Our target was BPUM_1117, a putative phosphoesterase from Bacillus pumilus. The site was a largely helical surface with an adjoining loop, rich in acidic side chains, and the binder was a nanobody. All the structures and binding effects described here were computed, and none was measured.

The target sequence: MKYGVVLFPSKKLQDIANSYRKRYDPNYALIPPHLTLRTPFELTDLEAAEVVSTLREYAKNASPITLRIKKFSSFAPVNNVIYMKVEPNEEIMALNERLYADPLEGTPEYAFVPHVTVAQKLSDDEHSDVLGTLKLRKIDHEETVDRFHLLYQLENGSWTVYETFILGEEG

The starting nanobody: ELQLVESGGGLVQAGGSLTVSCAASGFTSNVQYMGWSRQAPGKERELVAAIFSDGGTAYADTVKGRFTISRDNAKNTLYLQMNSLKPEDTAMYYCAARVWRGRKRILDFEKYWGQGTQVTVSG

Numbering ran sequentially along each chain, without an antibody scheme. At the outset, the binder's CDR1 residue Q32 hydrogen-bonded to target S53, T54 and the backbone of E50, while F52 in CDR2 rested against target A49, E50 and S53. From CDR3, R98 formed salt bridges with target E50 and D102, and R105 with target E90. Each step tested replacements in the parent sequence, meaning the best design up to that point.

## Step 1: Positions 104 and 106

K104→R and I106→N, both in CDR3, left predicted binding about the same. The lysine had only grazed target N61, whereas the arginine formed salt bridges with target E90 and E91. Position 106 made no lasting contact either way. So new salt bridges did not guarantee a gain, and neither replacement was kept.

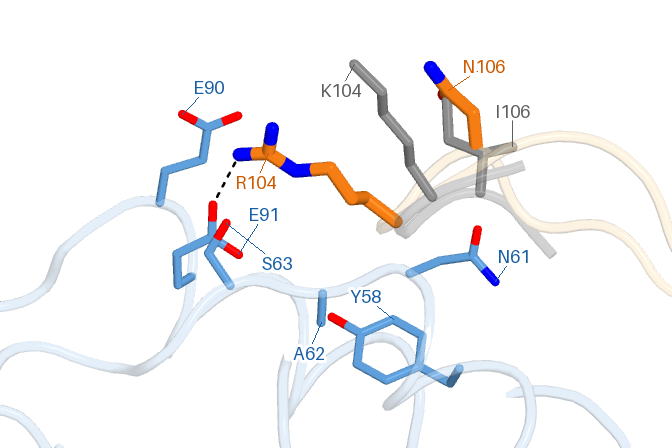
K104→R and I106→N near target Y58, N61, A62, S63, E90 and E91, with old side chains gray, new ones orange and target residues blue. Dashes in these pictures mark polar contacts in a single prediction; the discussion ignores those that don't recur across predictions.

## Step 2: Positions 29 and 104

Pairing S29→F with K104→R made no appreciable difference to predicted binding. Position 29, in CDR1, had no stable contact before or after. This time R104 merely brushed target N61, suggesting that its earlier salt bridges were not dependable. The parent sequence stayed.

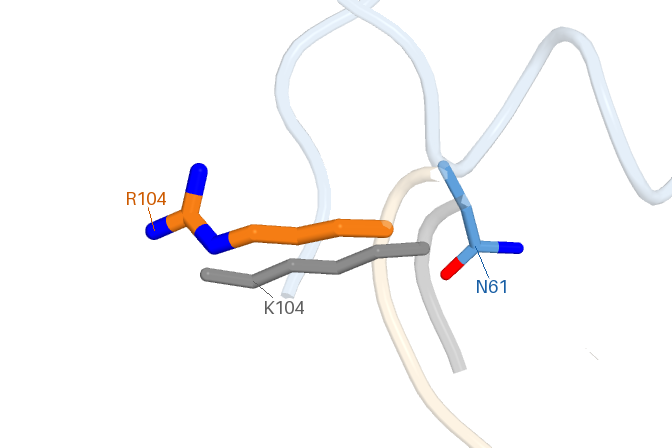
K104→R beside target N61.

## Step 3: Position 104

K104→G gave a better predicted binder. The glycine only skimmed target Y58, N61 and A62, but binder R103 now settled against target N61, and binder K111 formed a salt bridge with target D102. Glycine's backbone freedom may have let CDR3 seat its other residues better. This became the parent sequence.

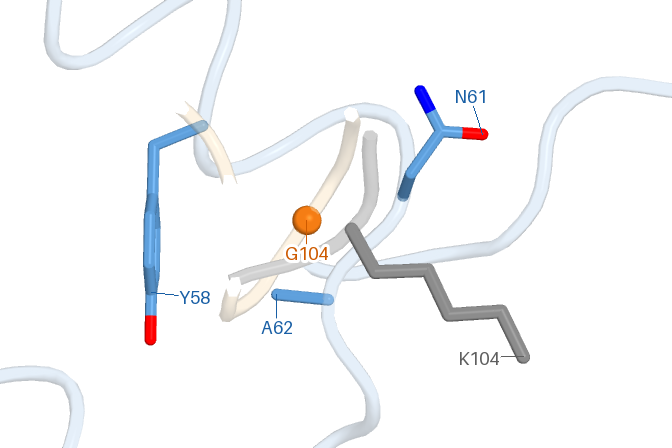
K104→G with target Y58, N61 and A62.

## Step 4: Positions 58 and 100

Together, A58→V and W100→R were predicted to diminish binding greatly. Binder A58 had touched target L46, and W100 had covered target S53, T54 and E57. The variant could not be placed reliably and was dropped. Crowding at 58 or loss of the aromatic ring at 100 could have been responsible.

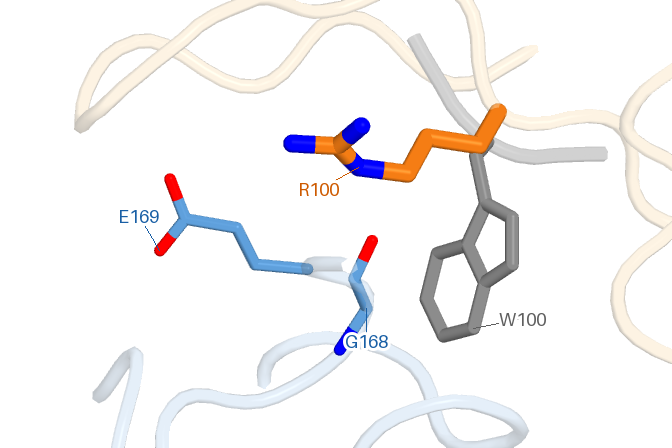
W100→R near target G168 and E169, with the old binder overlaid on the new pose.

## Step 5: Position 109

With F109→L, the nanobody was a poorer predicted binder. Leucine still lay against target D102, but binder R103 lost its packing with target N61, and salt bridges from binder R105 to target E91 and binder K111 to target D102 disappeared. The ring, which was retained, may have helped organize CDR3.

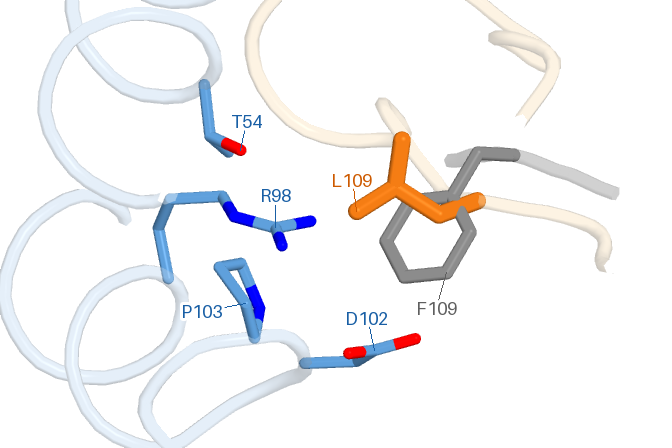
F109→L among target T54, R98, D102 and P103.

## Step 6: Position 109

Predicted binding held level with F109→Y. Tyrosine kept the contact with target D102 and added a hydrogen bond to it, while binder K111 lost its bridge to that residue and binder R103 its hydrogen bond to target N61. An aromatic ring seemed to suit this position, with no net benefit from the hydroxyl. Phenylalanine stayed.

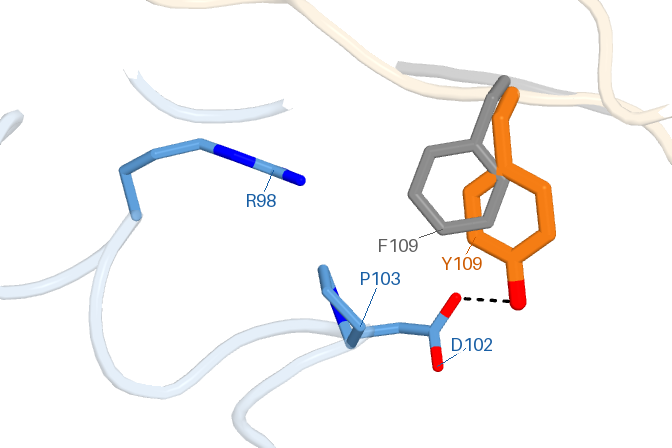
F109→Y with target R98, D102 and P103.

## Step 7: Position 29

On its own, S29→F was predicted to diminish binding. Neither side chain engaged the target steadily, yet binder D54 lost its salt bridge to target R56, and binder R103 its hydrogen bond to target N61. The contacts did not explain why this replacement had been tolerated in step 2, on a different background. It was discarded.

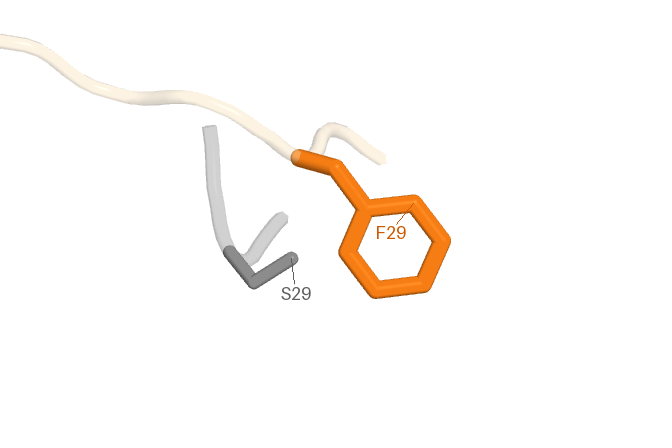
S29→F, with no target residue near enough to draw.

## Step 8: Position 59

Y59→V, in CDR2, produced a comparable predicted binder. Both side chains made only glancing contact with target L46, which suggested a peripheral position. Binder Q32 let go of target S53, and binder R103 lost its hydrogen bond to target N61, without evident cost. The parent sequence was unchanged.

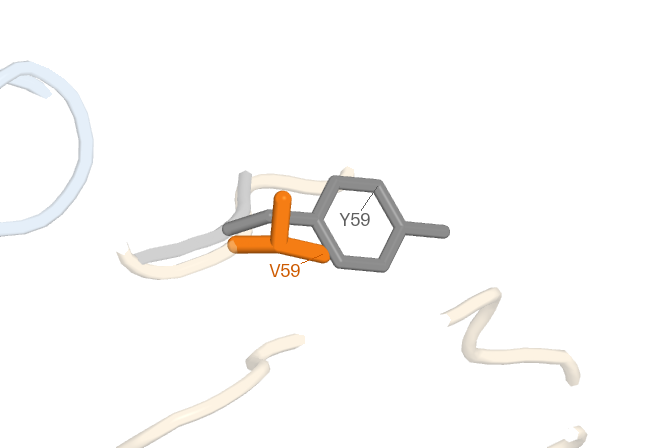
Y59→V, with no target residue within drawing range.

## Step 9: Position 105

R105→H made a poorer predicted binder. Arginine had bridged to target E90 and E91 while leaning on A94, and histidine kept only the A94 contact. Being shorter and mostly neutral, it was probably a poor partner for the glutamates. Salt bridges from binder D54 to target R56 and binder R98 to target E50 also vanished. R105 remained.

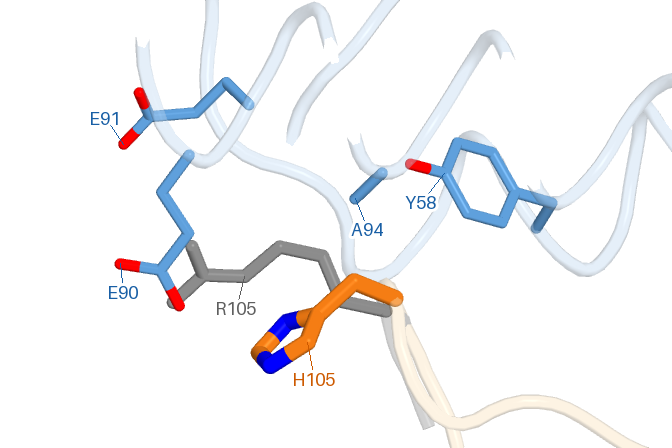
R105→H with target Y58, E90, E91 and A94.

## Step 10: Positions 105 and 109

Combining R105→L with F109→L was predicted to diminish binding sharply. L105 touched target E90 and E91 but could not pair with their charges, and L109 scarcely reached target D102 and P103. New backbone hydrogen bonds to target R98 did not make up the difference. The drop exceeded that for F109→L alone, again suggesting that the charge at 105 mattered. Both were rejected.

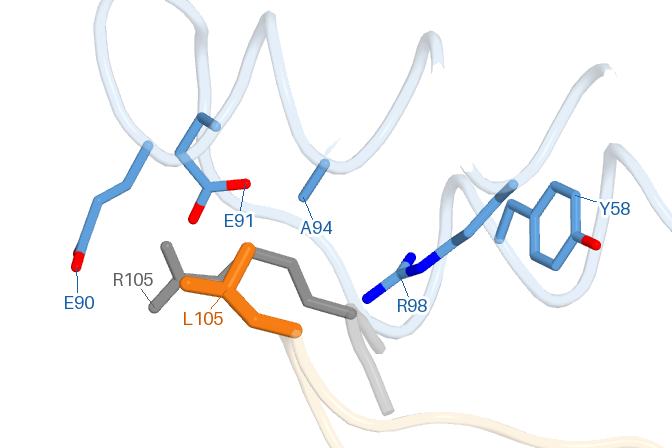
R105→L among target Y58, E90, E91, A94 and R98.

## Step 11: Positions 32 and 109

Q32→H with F109→L yielded a far poorer predicted binder. No trustworthy pose emerged, so the new contacts could not be read. Since F109→L alone had cost less, histidine may have disrupted glutamine's hydrogen bonds to target E50, S53 and T54. The parent sequence stood.

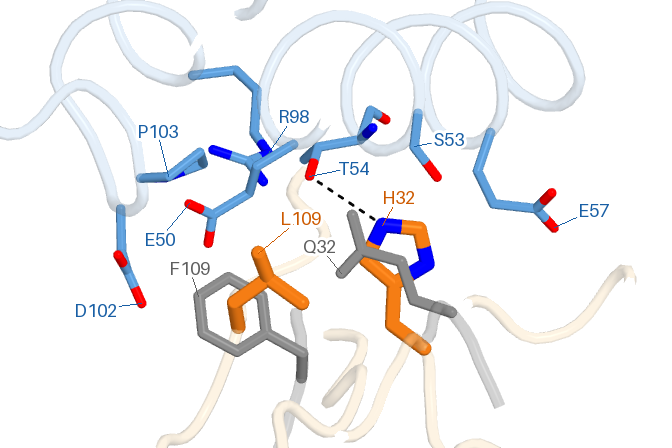
Q32→H and F109→L with target E50, S53, T54, E57, R98, D102 and P103.

## Step 12: Positions 32 and 109

Q32→W and F109→K were predicted to diminish binding severely, and again the placement was uncertain. A bulky ring had replaced the glutamine bonded to the target helix, and a flexible, charged chain had replaced the ring against target D102. Either could have done harm, and neither was carried forward.

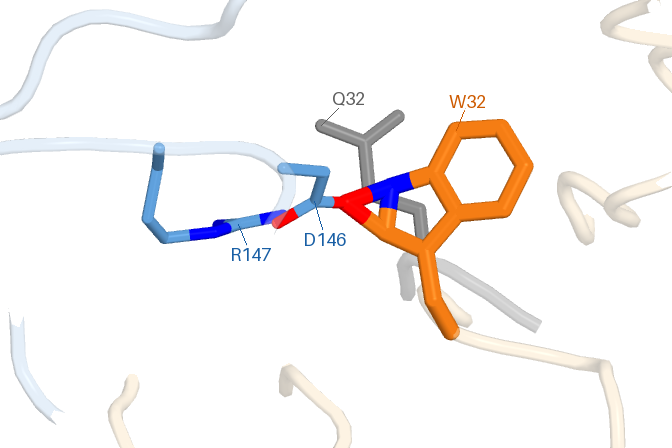
Q32→W near target D146 and R147, with the old binder superimposed on the new pose.

## Step 13: Positions 56 and 98

G56→R with R98→K was predicted to boost binding slightly. Binder K98 preserved the salt bridges to target E50 and D102 but gave up the contact with target P103. The binder's new R56 sat near the target's own R56, normally an unfavorable pairing, and binder Y33 lost its hydrogen bond to target E50. These contacts did not explain the gain, and neither replacement could be credited alone. Both entered the parent sequence.

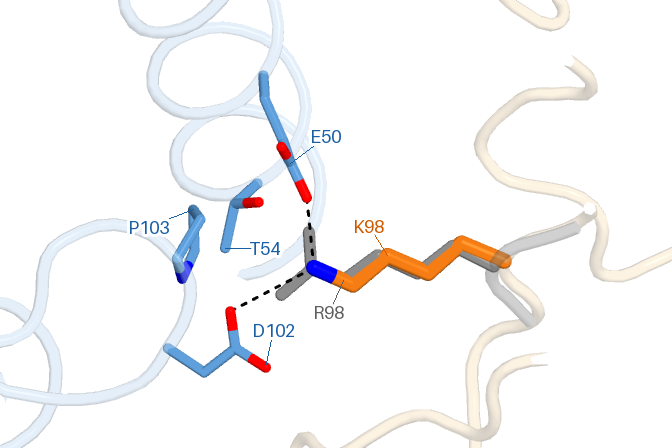
R98→K with target E50, T54, D102 and P103.

## Step 14: Positions 98 and 104

The variant carrying K98→R and G104→H was a poorer predicted binder. The restored arginine made the same salt bridges, while histidine pressed against target Y58, N61 and A62. Meanwhile, binder W100 lost contact with target S53 and T54. Bulk at 104 may have shifted the loop, though the two effects were not separated. K98 and G104 stayed.

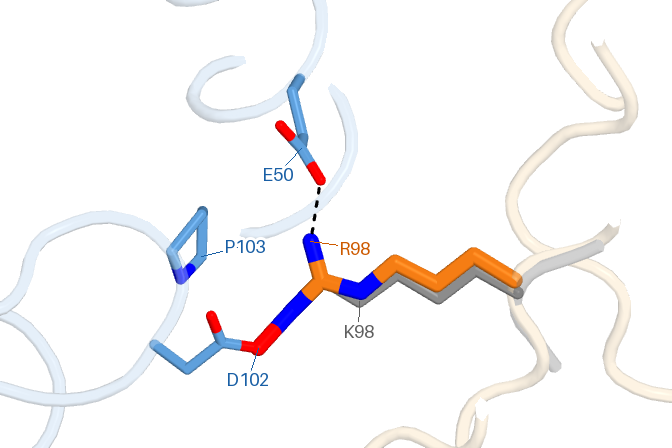
K98→R beside target E50, D102 and P103.

## Step 15: Position 100

W100→F resulted in a better predicted binder. Tryptophan had spanned target S53, T54 and E57, whereas phenylalanine rested on just T54 and E57. With no contact gained, a neater fit of the smaller ring against the helix was only an inference. F100 joined the parent sequence.

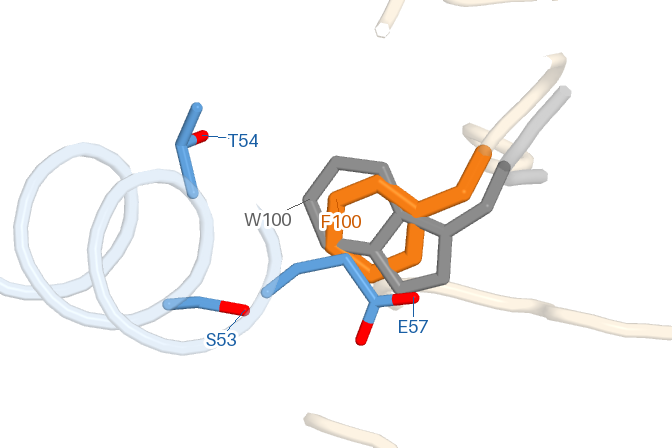
W100→F with target S53, T54 and E57.

## Step 16: Position 108

D108→R was predicted to diminish binding. The aspartate had lightly touched target R98, and the arginine found no regular partner. Binder F100 lost contact with target T54, and binder R105 and K111 lost their bridges to target E90 and D102, respectively. Reversing a charge near a target arginine, in an already basic loop, may have unsettled CDR3. D108 was retained.

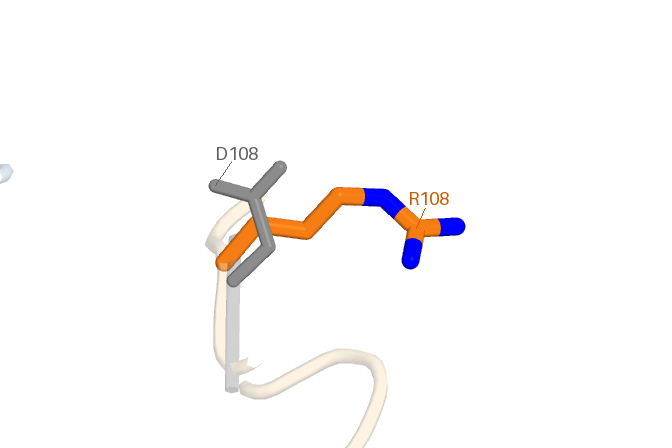
D108→R, with no target residue close enough to show.

## The resulting design

The best design came from step 15 and carried G56→R, R98→K, W100→F and K104→G. It was a far better predicted binder than the start, with a confidently modelled interface.

Its sequence: ELQLVESGGGLVQAGGSLTVSCAASGFTSNVQYMGWSRQAPGKERELVAAIFSDGRTAYADTVKGRFTISRDNAKNTLYLQMNSLKPEDTAMYYCAAKVFRGRGRILDFEKYWGQGTQVTVSG

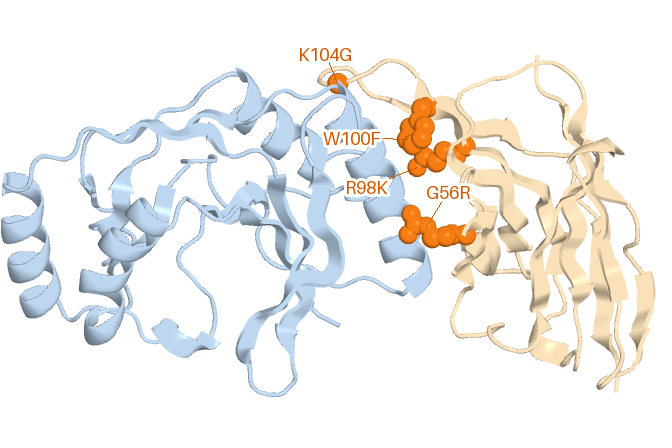
The final complex, with the target pale blue, the binder pale orange and side chains differing from the start as orange spheres.

So what did this target want? The predictions favored positive CDR3 side chains facing its acids: lysine or arginine at 98 for target E50 and D102, R105 for target E90, and K111 for target D102. They favored phenylalanine over tryptophan at binder position 100, an aromatic ring at 109, glycine at 104, and Q32 hydrogen-bonding to the target helix. Binder Y33, L47, F52, A58, K64, R103 and L107 also contributed contacts, though none was varied alone.

The predictions argued against histidine at 105, leucine at 109, arginine at 108 and, in the G104 background, phenylalanine at 29. Leucine at 105, arginine at 100 and rings at 32 or 104 also fared poorly, but were tested only in pairs. Despite the site's acidity, the models favored positive charge with an acidic partner over simply adding more of it.